# Substitutions in a nanobody against a CarD-like protein

The target is a CarD-like/TRCF RNAP-interacting domain-containing protein from a Bacillota bacterium.

Target sequence: MSRFYYDNEMAMVYKIGPVVASEVKKKDQDIPTAILVYTDIKITNFRREKIRRTLSEVYPLPDYDLETAKKAFIDNVLSRFLGEAEPISEEKYAALEKRLEPVSK

Starting nanobody, numbered sequentially along the chain: QVQLQESGGGLVQAGGSLRLSCAASGSSISDGITTWYRQAPGKQREWVATMNPDGFARYASSVEGRFTLSRDNAKNTVYLQMNSLKPEDTAVYYCNLVYGGIEYWGQGTQVTVSS

This is the structural model for those sequences.
């Protein structure tokens, strides 16, 4: 999965942080009952506004393990958030983001 | 101790509205992830909506545009506003909070939408 995306329709670029999965448990239990998956996303638009979002989801055990929860999150949560945004190279991301920032002489 | 109390369920005609509440005690609801699930008889539990700690909300495609999450930090409560209700929205609705590496569940509240 690419870490950088461009939404031409919305005129936005995205930087996707690491997808993190960690076990959670119910109160007074020593064994995990679910997996929390999350990532942070940096959004920059052509008006030079910078927005941070956290996407997260909770997956029940034993239906998921760490790897299947991450895959489900990428396939069903992150992909839906990105919609039709296209993957781009880190070079293209840097160029697009840099063009959006104030230029000093 | 963290506890969750759901309320606001009931019987409503199709096209009507209900607002569900998930009130937390023993935690700050804005520091956790709040998720609504629902389960109809004989069906698997279904994800409905999630509110992240920063207030960003996501919805299942089946409810998007009709259901809205909101949060009142002073009352430590997350709300699920359900508009344009359909018979297929009939289910027990459960609130889940993940806070400090621990998940908490309410007992559920019944929503019944009659045609």
């Amino acid at each position: 999965m690419s870490r950088f995306y461009y939404d031409n329709e919305m005129a936005m670029v995205y930087k996707i942080g690491p997808v993190v999965a960690s076990e959670v448990k119910k109160k007074d239990q020593d064994i995990p009952t679910a997996i929390l998956v999350y990532t942070d996303i940096k959004i920059t638009n052509f008006r030079r506004e910078k927005i941070r979002r956290t996407l997260s989801e909770v997956y029940p055990l034993p239906d998921y393990d760490l790897e299947t929860a991450k895959k489900a999150f990428i396939d069903n949560v992150l992909s839906r958030f990105l919609g039709e945004a296209e993957p781009i190279s880190e070079e293209k991301y840097a160029a697009l983001e840099k063009r959006l920032e104030p230029v000093s002489k | 101790q963290v506890q969750l109390q759901e309320s606001g369920g009931g019987l409503v005609q199709a096209g009507g509205s209900l607002r569900l509440s998930c009130a937390a005690s023993g935690s700050s609801i804005s520091d956790g992830i709040t998720t609504w699930y629902r389960q109809a008889p004989g069906k698997q539990r279904e994800w409905v909506a999630t509110m992240n700690p920063d207030g960003f909300a996501r919805y299942a495609s089946s409810v998007e545009g009709r259901f809205t999450l909101s949060r009142d930090n002073a009352k430590n409560t997350v709300y699920l506003q359900m508009n344009s209700l359909k018979p297929e929205d009939t289910a027990v609705y459960y609130c889940n909070l993940v806070y400090g590496g621990i998940e908490y569940w309410g007992q559920g509240t019944q929503v019944t939408v009659s045609s």

All structures and binding effects described here are predicted by computation, not measured in a laboratory.

## Round 1: N52W

The N52W variant is predicted to bind less avidly than the template, meaning the best design so far, here the starting nanobody. In CDR2, binder N52 hydrogen-bonds to target S56 and to the backbone of target T54. With tryptophan, no reliable binding arrangement emerges. The large ring probably cannot reproduce the small amide's fit against this strand.

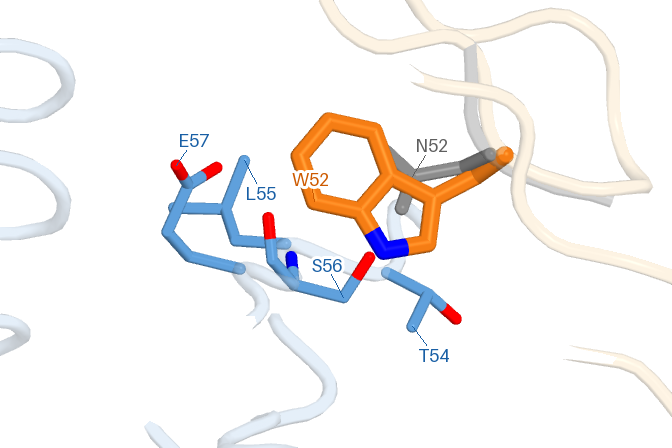
N52W laid onto the template's pose near target T54, L55, S56 and E57, with the old side chain gray, the new one orange and target residues blue. Each close-up shows one of several predicted models, with close polar atoms joined by dashes; the discussion ignores those that don't recur across predictions.

## Round 2: I33L

As modelled, I33L leaves the binder holding the target less tightly. Binder I33, in CDR1, rests against target L36 and S56, whereas the leucine variant's placement is uncertain. The two side chains are equal in size, which suggests that shape matters: isoleucine branches at the beta carbon, leucine one atom farther out.

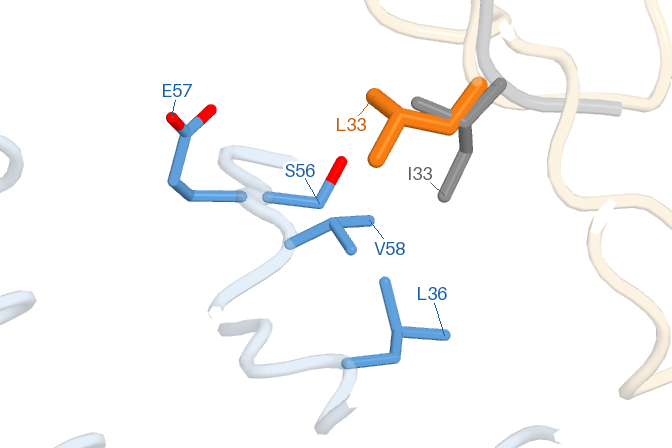
I33L with target L36, S56, E57 and V58.

## Round 3: F56D

F56D is expected to make the binder less potent at binding than the template. The ring of binder F56, in CDR2, lies against target R53, L55 and F81. The aspartate variant does not dock convincingly. Although a carboxylate could in principle pair with the arginine, it is likely a poor partner for the leucine and phenylalanine.

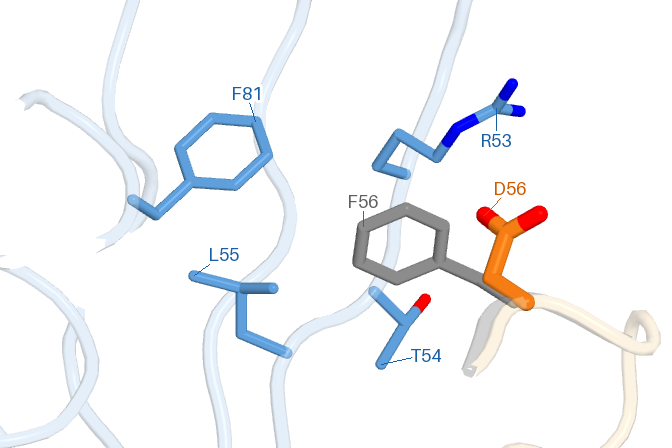
F56D laid onto the template's pose near target R53, T54, L55 and F81.

## Round 4: S28T

Should the binder carry S28T, its predicted affinity falls. Binder S28, in CDR1, has no persistent contact with the target, yet adding a methyl group leaves the complex poorly defined. The contacts do not explain this result.

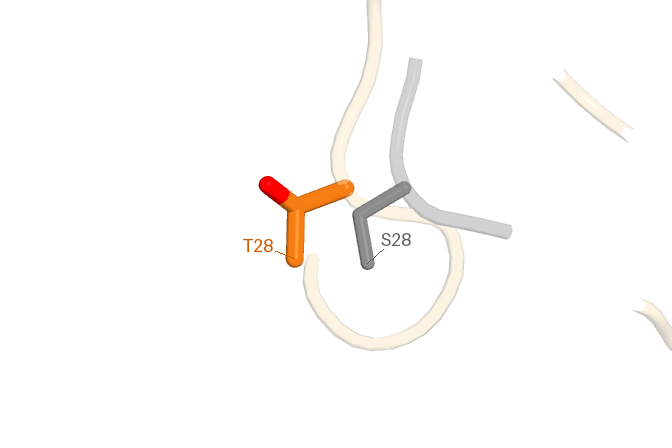
S28T, with no target residue close enough to be drawn.

## Round 5: R58H

The R58H variant is predicted to bind less avidly than the template. Binder R58, in CDR2, forms a salt bridge with target E57, hydrogen-bonds to the backbone of target S56 and leans on target V77 in a helix. With histidine, the model finds no dependable pose. Shorter and mostly uncharged, histidine probably lacks both the reach and the charge this site favors.

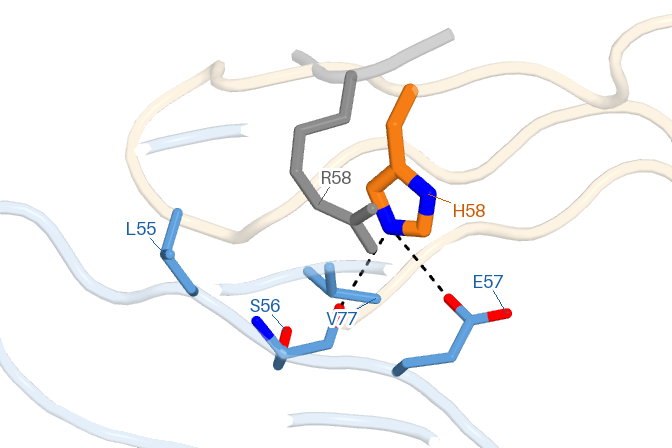
R58H with target L55, S56, E57 and V77.

## Round 6: F56T

With F56T, the binder is predicted to bind less tightly. The aromatic ring that meets target R53, L55 and F81 is removed, and the binding geometry again becomes uncertain. Since neutral threonine and charged aspartate both lose ground, the likely common cause is the loss of a broad nonpolar surface.

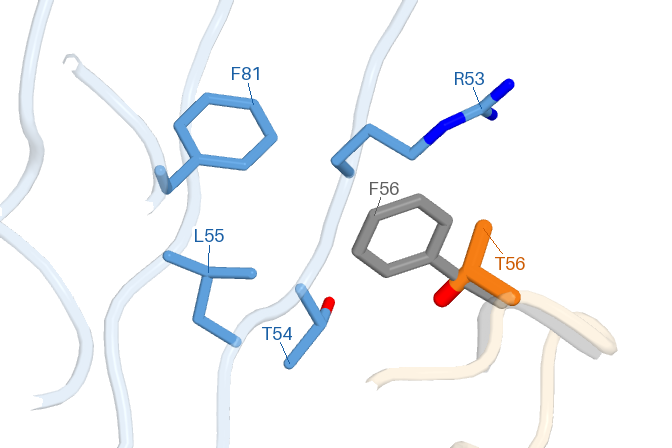
F56T laid onto the template's pose near target R53, T54, L55 and F81.

## Round 7: T35V

T35V is expected to render the binder far more potent at binding than the template. Binder T35, in CDR1, makes no lasting target contact, but valine settles against target V58. Valine has nearly the shape of threonine, with a methyl in place of the hydroxyl, so the gain plausibly comes from offering a nonpolar partner to a nonpolar residue. The improvement comes even though binder R58 loses its hydrogen bond to the backbone of target S56. T35V enters the template.

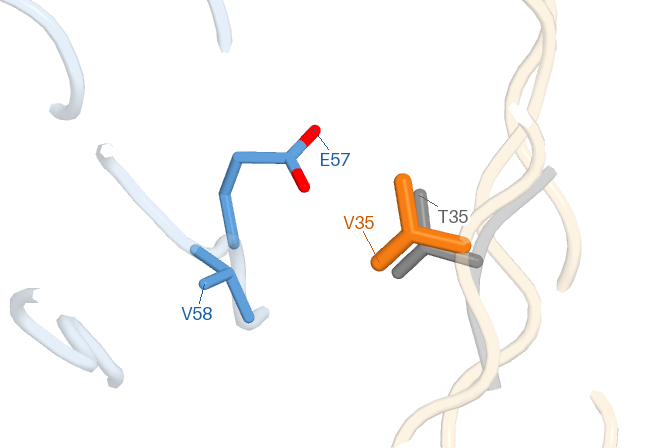
T35V with target E57 and V58.

## Round 8: T50L

Should the binder carry T50L, its computed affinity drops sharply. Binder T50, in CDR2, both touches and hydrogen-bonds to target E57. The leucine variant has no well-defined position on the target. Leucine probably crowds the glutamate while depriving it of a hydrogen-bond donor.

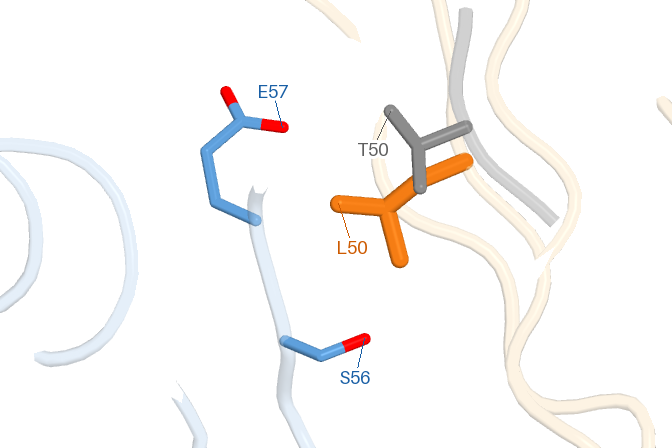
T50L with target S56 and E57.

## Round 9: R58N+Y104W

The R58N+Y104W variant is predicted to bind less avidly than the template. Asparagine at binder position 58 gives up the salt bridge to target E57 and only grazes target S56 and V77. In CDR3, binder W104 brushes target K27 just as the tyrosine does, and binder W47 in the framework gains contact with target E57. The missing salt bridge is a plausible cause, consistent with R58H, but this round cannot separate the two substitutions.

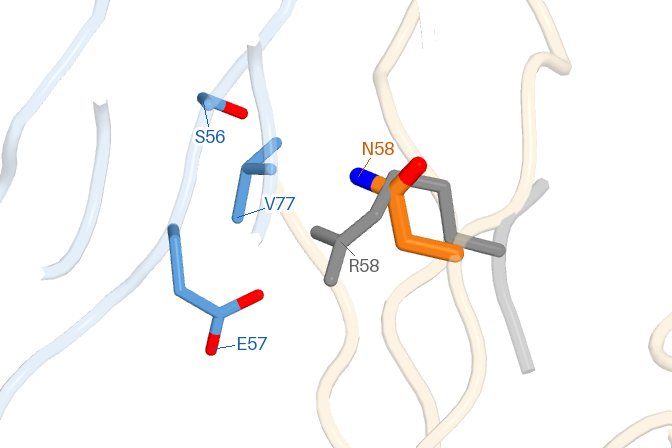
R58N with target S56, E57 and V77.

## Round 10: D54V

D54V is predicted to leave the binder binding far less tightly. In the template, binder D54 in CDR2 forms a salt bridge with target R53 and a hydrogen bond to the backbone of target T54. The valine side chain can make neither, and no credible complex is modelled. This site appears to depend on polar pairing.

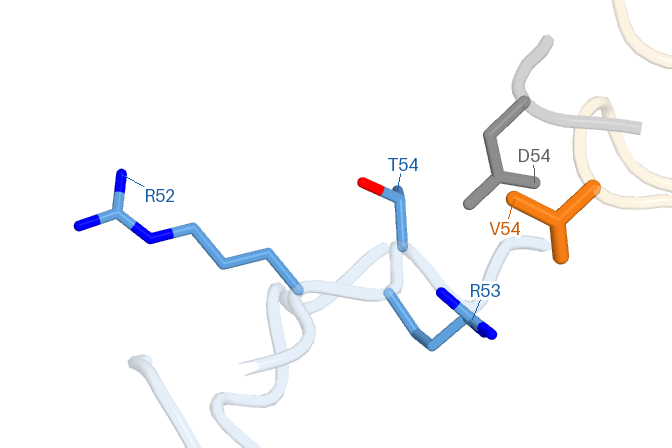
D54V with target R52, R53 and T54.

## Round 11: I29F+D54Y

I29F+D54Y is expected to make the binder much less potent at binding than the template. Binder I29, in CDR1, has no regular target contact, while tyrosine at binder position 54 removes the charge that pairs with target R53. The variant cannot be placed reliably, and this round alone does not show how much each substitution contributes.

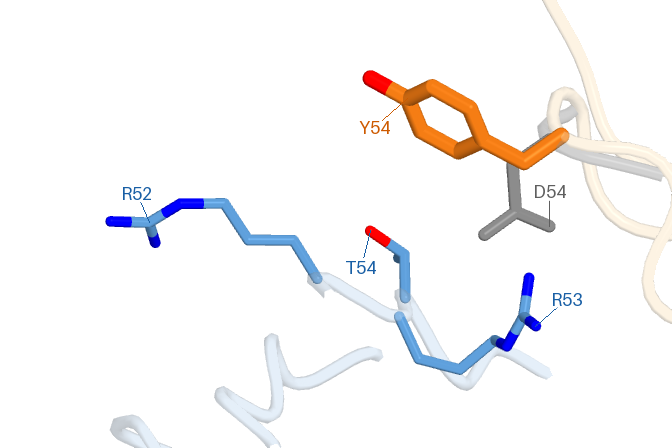
D54Y laid onto the template's pose near target R52, R53 and T54.

## Round 12: D54Y

Should the binder carry D54Y alone, its predicted affinity falls steeply. The aspartate's links to target R53 and T54 give way to an unresolved pose. D54Y therefore suffices for a loss like that of the previous round, and the effect of I29F remains unknown. A bulky neutral ring seems no better than valine at replacing the short carboxylate.

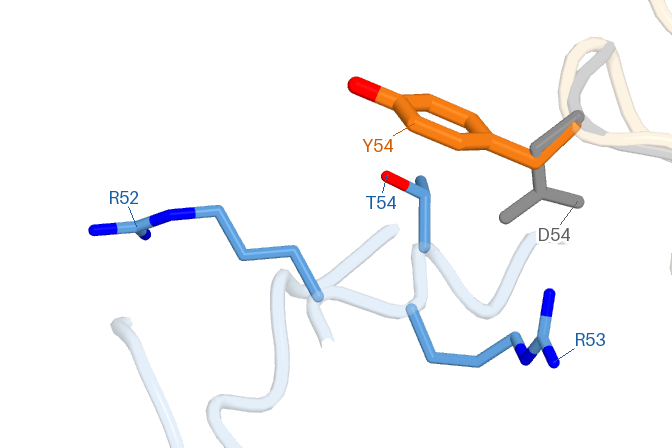
D54Y laid onto the template's pose beside target R52, R53 and T54.

## Round 13: N96I

The N96I variant is expected to bind less avidly than the template. Binder N96, at the base of CDR3, lightly touches target V58, and isoleucine keeps no consistent target contact. Elsewhere, binder N52 gains a hydrogen bond to the backbone of target T54, binder E103 gains a backbone-to-backbone bond with target K27, and binder W105 meets target K26. These additions leave the decline unexplained, but a nonpolar residue near target V58 is clearly no guarantee of improvement.

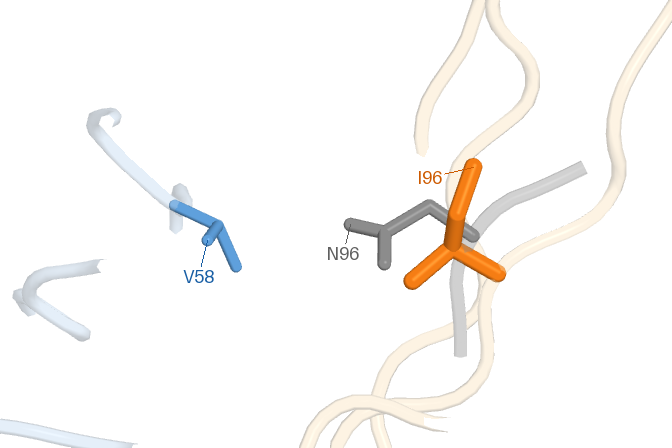
N96I with target V58.

## Round 14: I33V

I33V is predicted to leave the binder binding more tightly. Where binder I33 lies against target L36 and S56, the shorter valine meets target V58, joining binder V35 there. Taken with I33L, which was tested on the starting design, this suggests a preference for a compact, beta-branched side chain. The template now carries I33V+T35V.

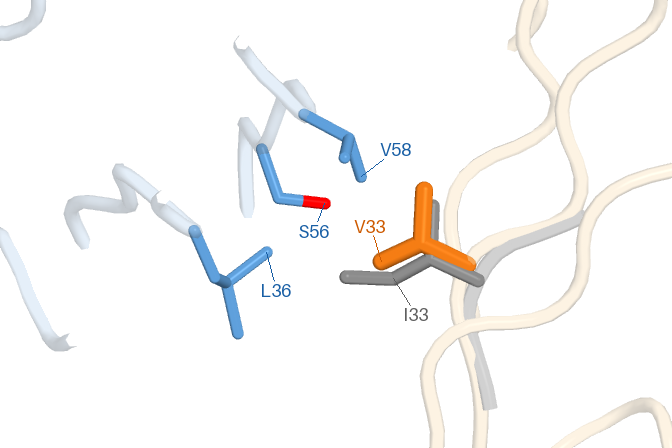
I33V with target L36, S56 and V58.

## Round 15: T50L

On the updated template, T50L is expected to render the binder far less potent at binding. Threonine still supplies a hydrogen bond and close contact to target E57, and leucine again yields no trustworthy pose. The apparent need for a small hydrogen-bonding residue persists with valine at binder position 33.

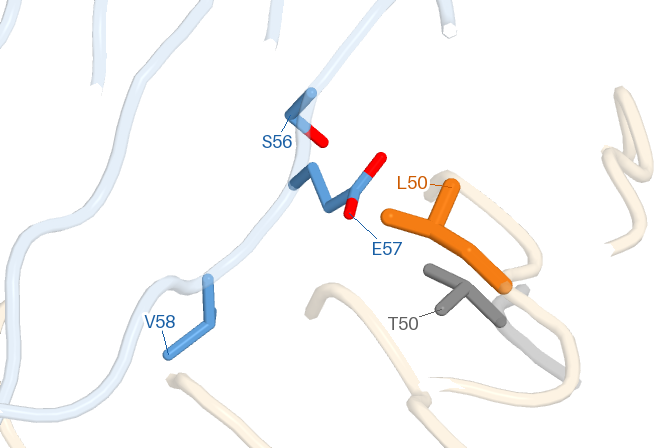
T50L with target S56, E57 and V58.

## Round 16: N52H

Should the binder carry N52H, its modelled affinity falls substantially. In this template, binder N52 lies along target L55 and S56, hydrogen-bonding to both the backbone and the side chain of the serine. Histidine keeps these interactions and adds contact with target T54, including a bond to its backbone. Binder R58 regains its bond to the backbone of target S56, while binder T50 loses its snug fit against target E57.

The contacts do not readily account for so large a loss. Since tryptophan is also disfavored, a ring here may strain the fit of CDR2. Additional contacts need not mean a better design.

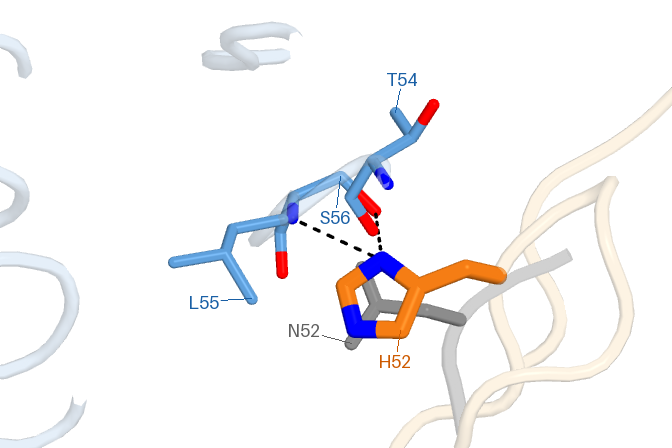
N52H with target T54, L55 and S56.

## Round 17: D54Q+R58M

The D54Q+R58M variant is predicted to bind far less avidly than the template. The substitutions remove the charges behind the salt bridges from binder D54 to target R53 and from binder R58 to target E57, and the pose becomes uncertain. Glutamine can still hydrogen-bond and methionine retains a long nonpolar chain, so the lost charges are a reasonable suspect. Neither substitution can be blamed individually.

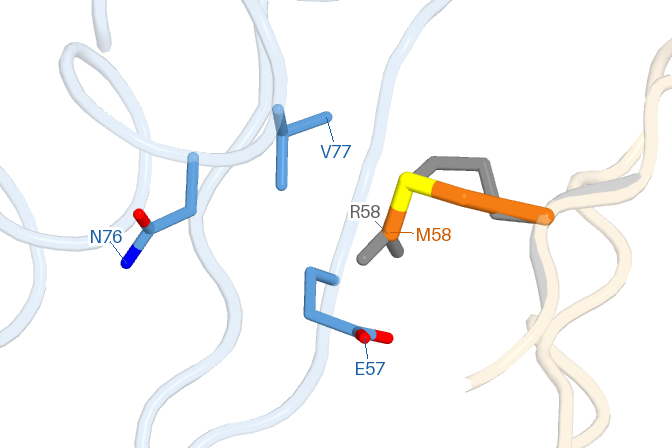
R58M laid onto the template's pose near target E57, N76 and V77.

## Round 18: D54Y

On the current template, D54Y is computed to leave the binder binding much less tightly. Binder D54 nestles against target R53, forms the salt bridge with it and bonds to the backbone of target T54. Tyrosine once more gives no convincing complex. Every replacement tried here removes the negative charge, which supports the inference that the carboxylate matters.

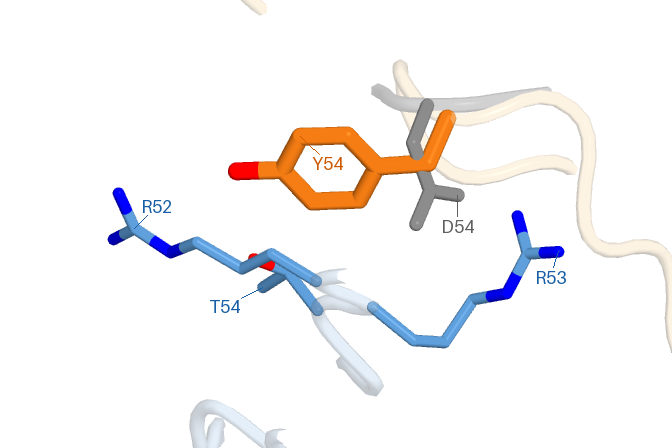
D54Y overlaid on the template's pose with target R52, R53 and T54.

## Round 19: Y99R+I102Y

Y99R+I102Y is expected to make the binder more potent at binding than the template. Both positions lie in CDR3. Neither tyrosine nor arginine at binder position 99 holds a stable target contact. Binder I102 rests against target K25, K26 and K27, while the new tyrosine keeps only K25 and K27. An aromatic ring can lie favorably along the hydrocarbon portions of lysines, but the contacts do not establish the cause, and the credit belongs to the pair. Both substitutions enter the template.

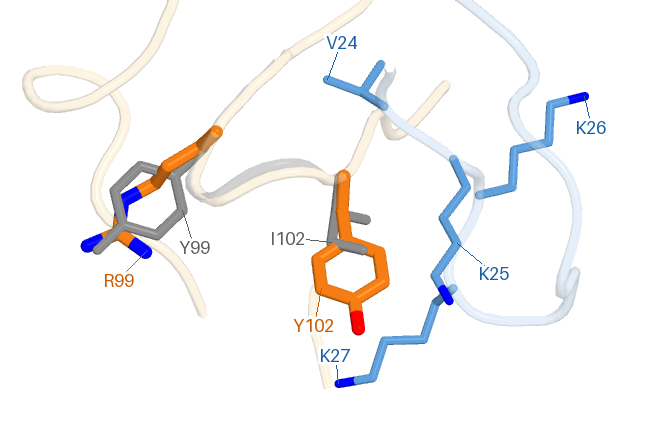
Y99R+I102Y with target V24, K25, K26 and K27.

## The resulting design

The best design overall carries I33V+T35V+Y99R+I102Y. It is predicted to bind far better than the starting nanobody, and its modelled interface is of moderate confidence.

Final sequence: QVQLQESGGGLVQAGGSLRLSCAASGSSISDGVTVWYRQAPGKQREWVATMNPDGFARYASSVEGRFTLSRDNAKNTVYLQMNSLKPEDTAVYYCNLVRGGYEYWGQGTQVTVSS

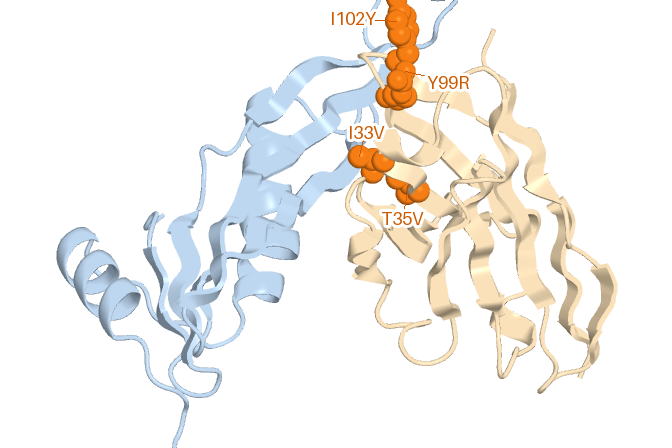
The whole final complex, with the target pale blue, the binder pale orange and the side chains that differ from the start as orange spheres.

## What this target wants from a binder

Along the target strand from R53 to E57, the predictions favor the original CDR2 chemistry. Binder T50 offers a small hydrogen-bond donor to target E57, and binder N52 a compact amide to target S56. Binder D54 and R58 supply opposite charges to target R53 and E57, respectively. Binder F56 provides a broad aromatic surface for target R53, L55 and F81.

Around target V58, the predictions favor small, beta-branched nonpolar side chains at binder positions 33 and 35, with T35V giving the largest single gain. Binder V98 extends this patch, touching target V24, L36 and V58.

In CDR3, binder G101 and E103 pair their backbones with that of target K25, and binder E103 also hydrogen-bonds to target T33. Like binder V98, these residues were never varied, so their importance is inferred from the structure alone. Binder Y102, against target K25 and K27, is favored in combination with binder R99.

The predictions argue against leucine at binder position 33 or 50, rings at 52, small polar residues at 56, and removing the charge at 54 or 58. They also disfavor S28T and N96I, for reasons the contacts do not reveal.